Substitutions in a nanobody against sigma-54

The target is RNA polymerase subunit sigma-54 from Cryomorphaceae, or possibly one domain of it.

Target sequence: MDKTIQPVNFNASQDLLIHVGEIFDKLDKFNDKIVSADIYLKSLRETPTKEKKIEVRLFIPGKDIFIEQQADSFISAAQQAFDRLKVIIIKDKEKQKSY

Starting nanobody, numbered sequentially rather than by an antibody scheme: QVQLVESGGGLVQAGDSLRLSCAASGRTDSLQTMAWFRQAPGKEREFVAAINLVGGKTYYADSVRGRFTISKDNAKNTVNLRMNSLKSEDTAIYYCAASRAILGRHAARPEAYNYWGQGTQVTVSS

This is the structural model for those sequences.
């Protein structure tokens, strides 16, 4: 799928954004109708334990799916968001098989 | 603290080829996407081409697809635009741009780019 991955108001390493992208690329295994994803990484500037948020919008023909997920790291947030989206897009693919 | 420096502009005849280069310097470790935009006199800046610095995926405006090729140099953070079959409509100031984001379908939006070069003039005479 085509992806936008944007760190909002902070600098992210190439490795972080590549890893986030790889997590969501796995969604294609469960639903081949996903056109694109917009992914935003937000650091909630709390000290000393910073909370990280990821916002994901998936574009599938006929609808958009939006979720947001917080965790103590962007990778953990992305993995949790992936798990939630996987359930949603498997159910969506099952509905698409109906005539 | 990222500087972008364009080079390779000039005066050419229609049908000629030209190669532009953009070198990034400074704190380049967070750059994800580099692109070329252009601006003709009295017009808004328009998207030409973009490339992801990791993986090398490319994006082109319809007006240049098949004629222009964006590529990155293995020397890191240097991006080239090879322009073939130039037309008078390609006359513009060409700007290099860079983003801290992987842009995908948003690569054509100038507001998605954090850093801009000073530009290099390309003039195509008929």
């Amino acid at each position: 799928m085509d992806k936008t991955i944007q760190p909002v108001n902070f600098n992210a390493s190439q490795d972080l954004l590549i890893h986030v992208g790889e997590i969501f690329d796995k969604l294609d295994k469960f639903n081949d109708k996903i056109v694109s994803a917009d992914i935003y990484l937000k650091s909630l500037r709390e000290t000393p334990t910073k909370e990280k948020k990821i916002e994901v919008r998936l574009f599938i023909p006929g609808k958009d799916i939006f979720i947001e997920q917080q965790a103590d790291s962007f990778i953990s947030a992305a993995q949790q968001a992936f798990d939630r989206l996987k359930v949603i897009i498997i159910k969506d693919k099952e509905k698409q098989k109906s005539y | 603290q990222v500087q972008l420096v364009e080079s390779g502009g000039g005066l050419v005849q229609a049908g000629d080829s030209l190669r532009l280069s953009c070198a990034a310097s400074g704190r380049t470790d967070s750059l994800q996407t580099m692109a070329w935009f252009r601006q003709a006199p009295g017009k808004e800046r328009e998207f030409v081409a973009a490339i992801n610095l990791v993986g090398g995926k490319t994006y082109y405006a319809d007006s240049v697809r098949g004629r222009f090729t964006i590529s990155k140099d293995n020397a890191k953070n240097t991006v080239n635009l090879r322009m073939n079959s130039l037309k008078s409509e390609d006359t513009a100031i060409y700007y290099c741009a860079a983003s801290r984001a992987i842009l995908g379908r948003h690569a054509a939006r100038p507001e998605a780019y954090n850093y801009w070069g000073q530009g290099t003039q390309v003039t195509v005479s008929s």

All structures and binding changes here come from computer prediction, and none has been measured in the lab.

Mutant 1. With R100E, the binder is expected to bind far less tightly than its parent, the best design so far, which here is the starting nanobody. Arg100, in the binder's CDR3 loop, hydrogen-bonds to target Asn11. Glutamate is shorter, oppositely charged and unable to donate a side-chain hydrogen bond, and any of these differences could matter. The mutant has no reliable modelled pose, and the parent stays.

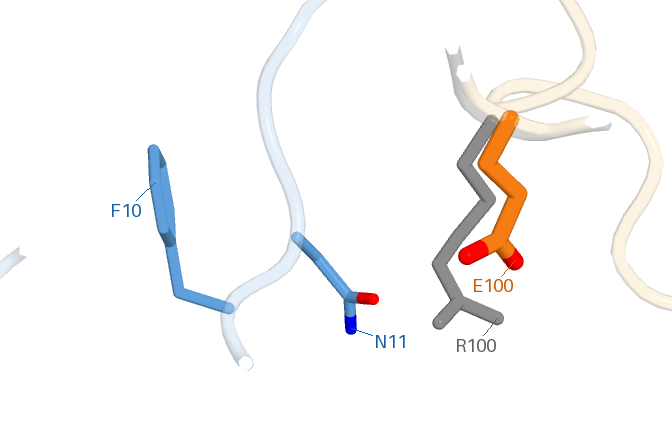
R100E beside target Phe10 and Asn11, with the old side chain in gray, the new one in orange and target residues in blue. Each close-up shows one of several predicted models, with close polar atoms joined by dashes; the text follows the consensus of the predictions, so the two can differ.

Mutant 2. For Q32E, the predicted change in binding is a large decrease. Gln32, in CDR1, rests against Gln14 and Leu17 of a target helix, whereas the mutant cannot be placed on the target with confidence. Glutamate has nearly the shape of glutamine, so the likely cost is putting a charge next to a nonpolar leucine. The substitution is dropped.

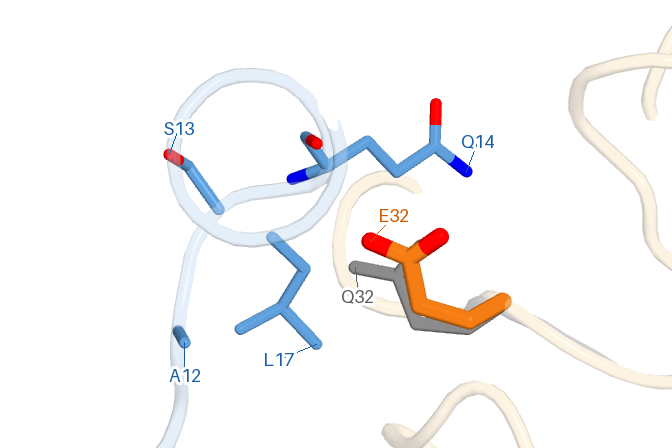
Q32E laid onto the parent's pose, near target Ser13, Gln14 and Leu17.

Mutant 3. G104K makes predicted binding weaker. Gly104, in CDR3, hydrogen-bonds backbone to backbone with target Lys3, and with lysine no dependable pose emerges. Glycine fits tight spaces and adopts backbone angles that other residues find difficult, so adding a side chain may disturb this pairing. Glycine is retained.

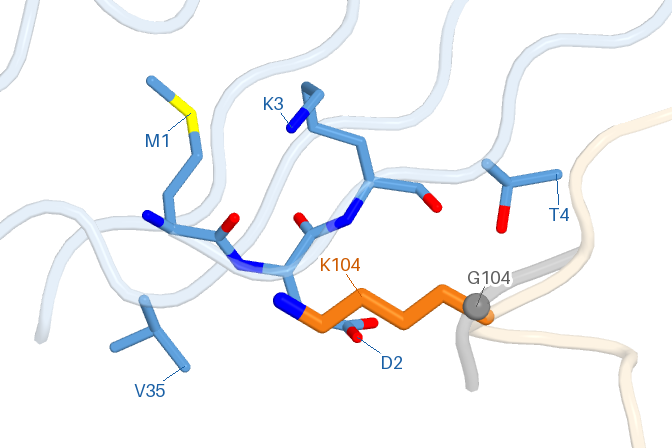
G104K laid onto the parent's pose, near target Asp2, Lys3, Thr4 and Val35.

Mutant 4. With L103E, the binder's modelled hold on the target loosens sharply. Leu103, in CDR3, hydrogen-bonds through its backbone to target Thr4. Glutamate could in principle do the same, yet the mutant's position on the target is uncertain. The leucine side chain may help to shape the loop, and it stays.

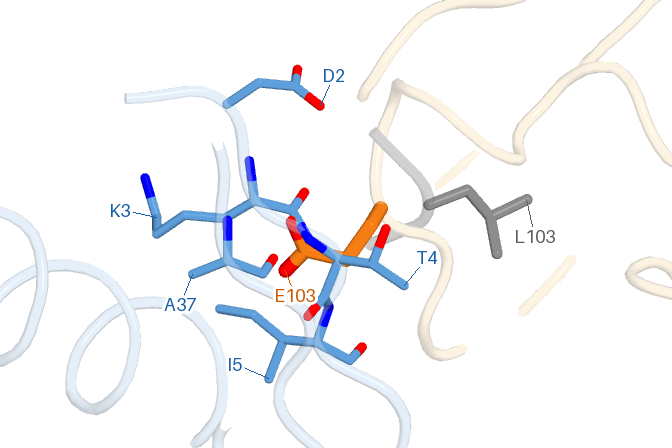
L103E laid onto the parent's pose, near target Lys3, Thr4, Ile5 and Ala37.

Mutant 5. With A101L, the binder is expected to bind much less tightly. The methyl group of Ala101, in CDR3, sits against target Gln6. Leucine may be too bulky for that space, although without a trustworthy pose for the mutant, crowding is only an inference. The parent is unchanged.

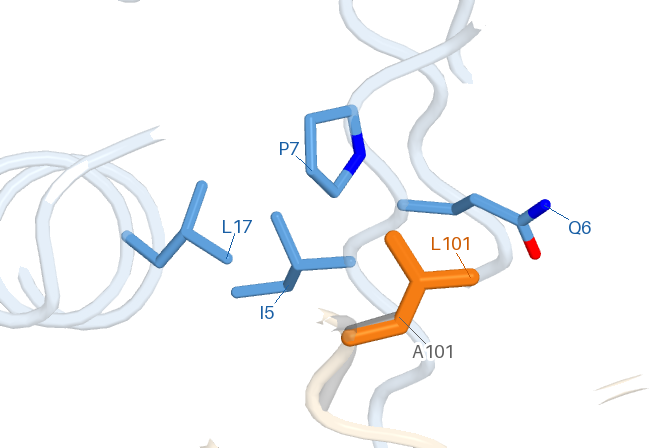
A101L laid onto the parent's pose, near target Ile5, Gln6, Pro7 and Leu17.

Mutant 6. For R105Y, the prediction is essentially no change in binding. Arg105, in CDR3, forms a salt bridge with target Asp38, lies against target Phe59 and makes a backbone hydrogen bond to target Asp2. Tyrosine keeps the backbone bond and trades the other contacts for packing against that same Asp2. Either the new packing compensates or the salt bridge contributes little. With no gain, arginine stays.

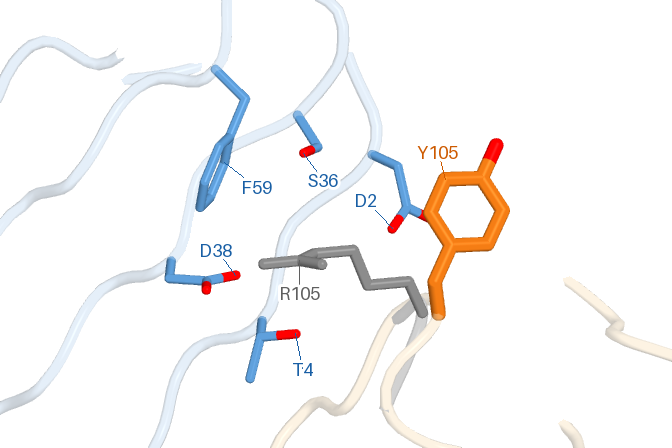
R105Y with target Asp2, Thr4, Ser36, Asp38 and Phe59.

Mutant 7. L103F+R105A makes computed binding far weaker. In the parent, the backbones of these CDR3 residues bond to target Thr4 and Asp2 respectively, but the mutant has no convincing pose. A rigid ring at 103 might distort the loop, while alanine at 105 removes most of a side chain that touches the target. Neither is tested alone, so the loss cannot be assigned, and both are discarded.

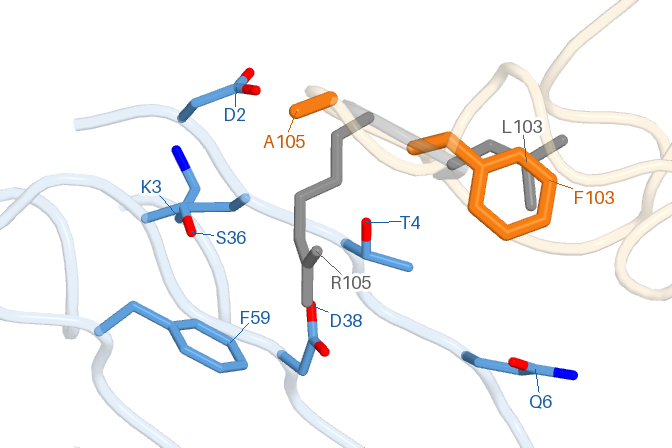
L103F+R105A with target Asp2, Thr4, Gln6, Asp38 and Phe59.

Mutant 8. With S30I, the binder's predicted hold on the target tightens. Ser30, in CDR1, touches Asn11 in a target loop, and isoleucine meets the same residue. Its larger, branched side chain plausibly covers more of that surface, since even a polar residue offers atoms to pack against. S30I becomes part of the parent.

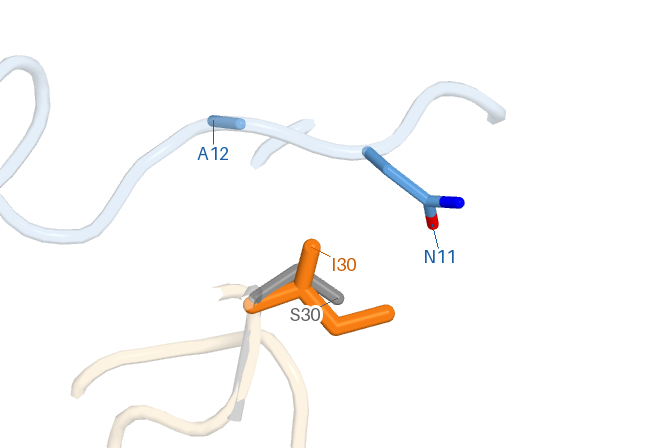
S30I with target Asn11 and Ala12.

Mutant 9. With G104S, the binder is expected to bind less tightly. The pose shifts, and the backbone pairing of binder Gly104 with target Lys3 gives way to hydrogen bonds from serine to target Met1 and Asp2. New bonds in a different pose need not be an improvement. Since both small serine and long lysine do worse, the position probably favors having no side chain, and glycine remains.

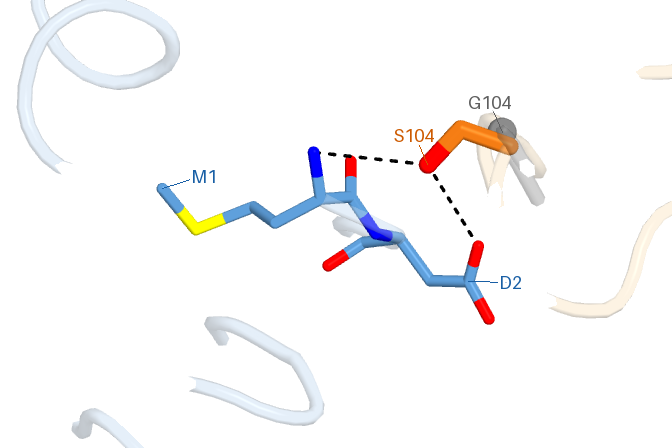
G104S near target Met1 and Asp2, with the parent laid onto the mutant's pose.

Mutant 10. For I102N, the computed change in binding is a steep decrease. Ile102, in CDR3, pairs its backbone with target Ile5 and nestles against both that strand residue and Leu17 of the target helix. Asparagine is similar in size but polar, so it probably suits this hydrophobic patch poorly. No reliable pose is found, and isoleucine is kept.

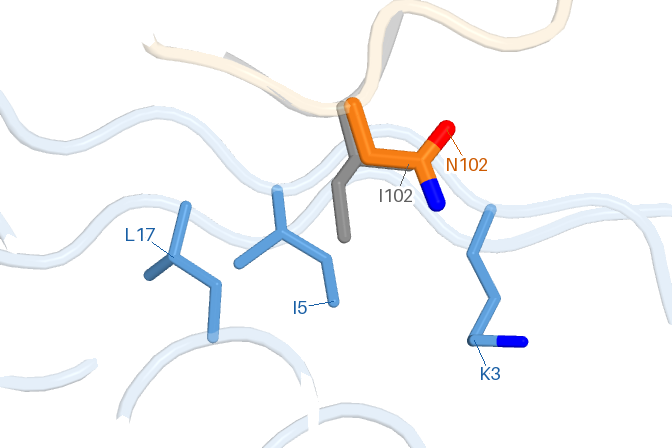
I102N laid onto the parent's pose, near target Lys3, Ile5 and Leu17.

Mutant 11. Q32F makes predicted binding stronger. In the current parent, Gln32 hydrogen-bonds to the backbone of target Ser13 and leans on target Gln14 and Leu17. Phenylalanine keeps only the packing. Elsewhere, the backbone of binder Leu31 loses its hydrogen bond to target Gln14, as does binder Arg105 its bond to target Ser36. A broad nonpolar face against the helix apparently outweighs these losses, which fits the poor result with glutamate here. Q32F is carried forward.

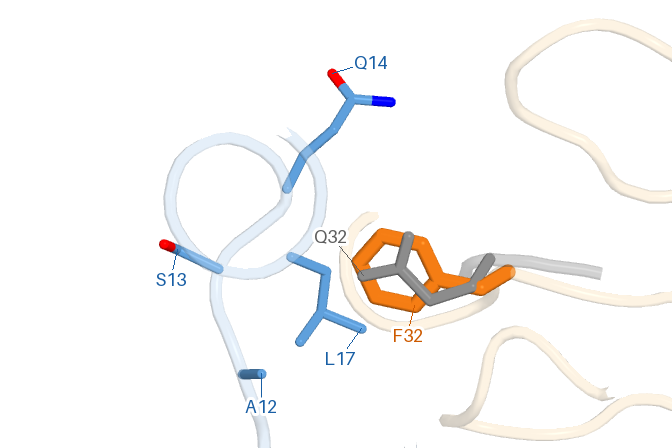
Q32F with target Ala12, Ser13, Gln14 and Leu17.

Mutant 12. With A101S, the modelled hold on the target is about unchanged. Serine sits against target Gln6 just as alanine does. Taken with the leucine result, this suggests that size matters more than polarity at this CDR3 position. The parent keeps alanine.

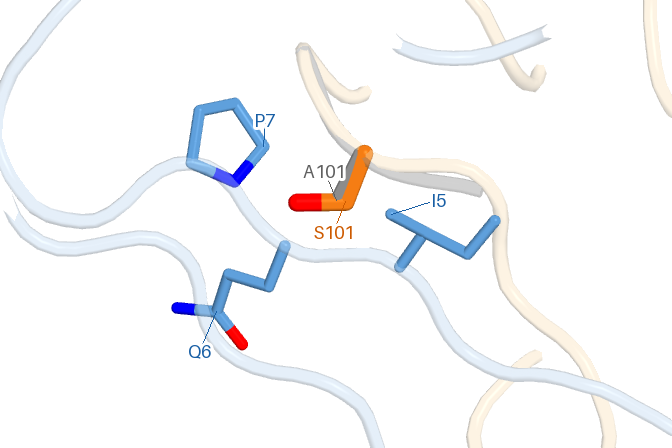
A101S with target Ile5, Gln6 and Pro7.

Mutant 13. With R100K+H106N, the binder is expected to bind more tightly. In CDR3, Lys100 preserves arginine's positive charge and its hydrogen bond to target Asn11. Binder His106 touches target Thr4 and hydrogen-bonds to target Asp38, whereas asparagine hydrogen-bonds to both. Binder Arg105 also regains its bond to target Ser36. This fuller polar network may explain the gain, but neither substitution can be credited separately. Both enter the parent.

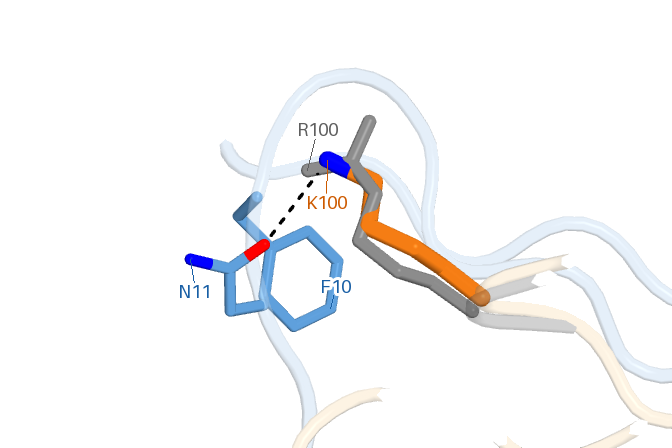
R100K with target Phe10 and Asn11.

Mutant 14. For Y59L, predicted binding shows no appreciable change. Tyr59, in CDR2, hydrogen-bonds to target Asp2, while leucine makes no lasting contact with the target. Meanwhile, binder Leu103 recovers a backbone bond to target Thr4, and binder Arg105 settles against target Asp2. The tyrosine's bond may be dispensable, or these adjustments may offset its loss. Tyrosine stays.

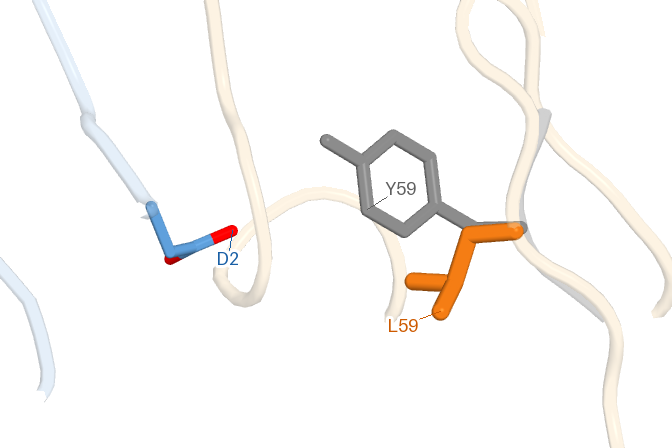
Y59L with target Asp2.

Mutant 15. K100Q makes modelled binding weaker. Glutamine still hydrogen-bonds to target Asn11, and binder Leu103 and Arg105 gain the same contacts as in the previous mutant, so the contacts do not explain the decline. Charge might, because neutral glutamine and negative glutamate each do worse than the positive residue they replace. Lysine is retained.

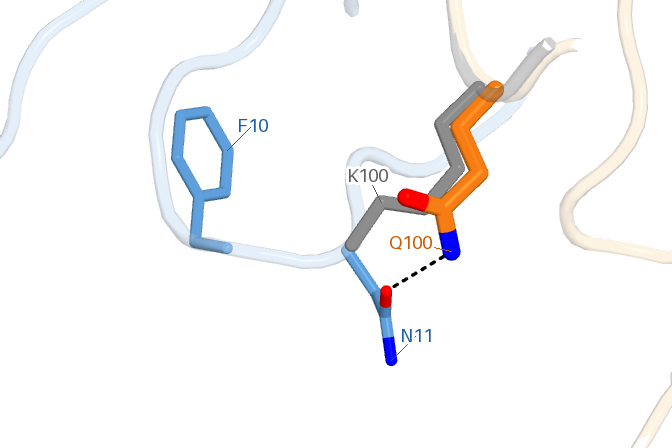
K100Q with target Phe10 and Asn11.

Mutant 16. With L103Y, the binder's predicted hold loosens greatly. In this parent, Leu103 only grazes target Lys3 and Thr4. Tyrosine presses against target Thr4 and hydrogen-bonds to target Gln6, but binder Asn106 loses its bonds to target Thr4 and Asp38. The ring seems to win its own contacts at the expense of the surrounding loop, consistent with a shaping role for leucine. The substitution is dropped.

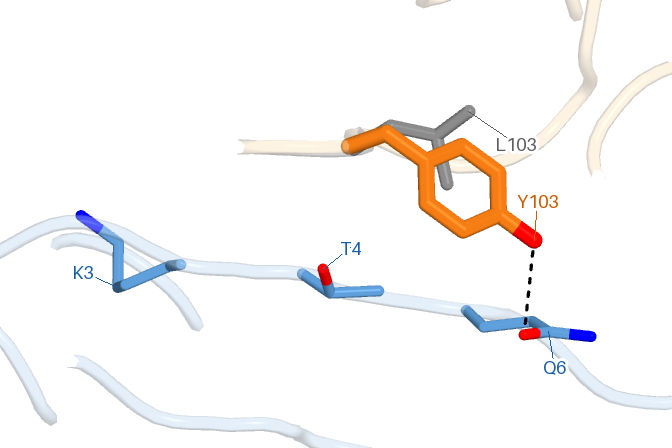
L103Y with target Lys3, Thr4 and Gln6.

Mutant 17. With N52Q, the binder is expected to bind more tightly. Asn52, in CDR2, has no persistent contact with the target. Glutamine carries the same amide one methylene farther out and just brushes target Lys3, a contact too slight to account clearly for the gain. N52Q is kept.

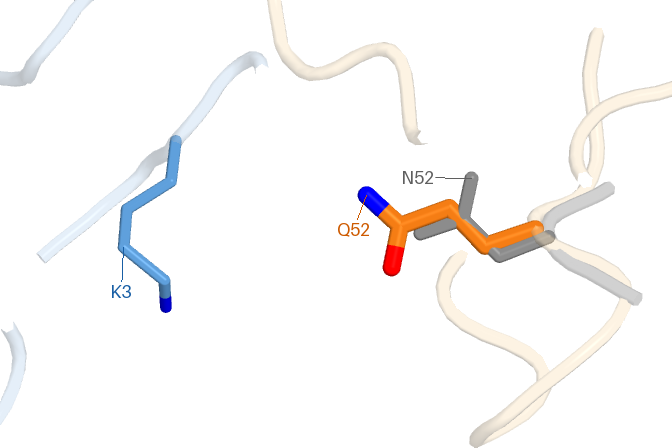
N52Q with target Lys3.

The best design overall is S30I+Q32F+N52Q+R100K+H106N. It is predicted to bind far more tightly than the starting nanobody, and its interface is modelled with confidence.

Final sequence: QVQLVESGGGLVQAGDSLRLSCAASGRTDILFTMAWFRQAPGKEREFVAAIQLVGGKTYYADSVRGRFTISKDNAKNTVNLRMNSLKSEDTAIYYCAASKAILGRNAARPEAYNYWGQGTQVTVSS

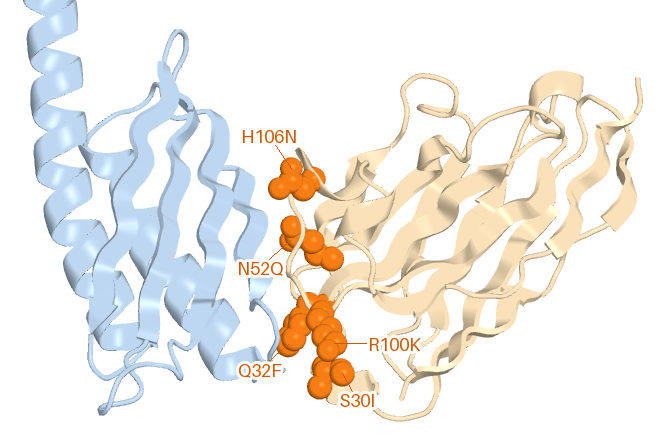
The final complex, with the target in pale blue, the binder in pale orange and side chains that differ from the start as orange spheres.

The predictions favor a binder whose CDR3 pairs with the target's N-terminal strand, through backbone bonds from Ile102 to target Ile5 and from Gly104 to target Lys3. Along this loop they favor a positive hydrogen-bond donor at 100 facing target Asn11, a small residue at 101, a hydrophobic one at 102, leucine at 103 and glycine at 104. Position 105 accepts arginine or tyrosine. Asparagine at 106, favored in combination with Lys100, links target Thr4 and Asp38.

In CDR1, the predictions favor nonpolar packing, with isoleucine at 30 against target Asn11 and phenylalanine at 32 against target Gln14 and Leu17. In CDR2, they prefer glutamine to asparagine at 52 and tolerate leucine at 59. Binder Val54 lies against target Gln14 and Ile18, and binder Lys57 forms a salt bridge with target Asp2, though neither is varied here. The binder changes to avoid, on these predictions, are negative charge at 32, 100 or 103, loss of the positive charge at 100, bulk at 101, a polar residue at 102, tyrosine and possibly other aromatic rings at 103, and a side chain at 104.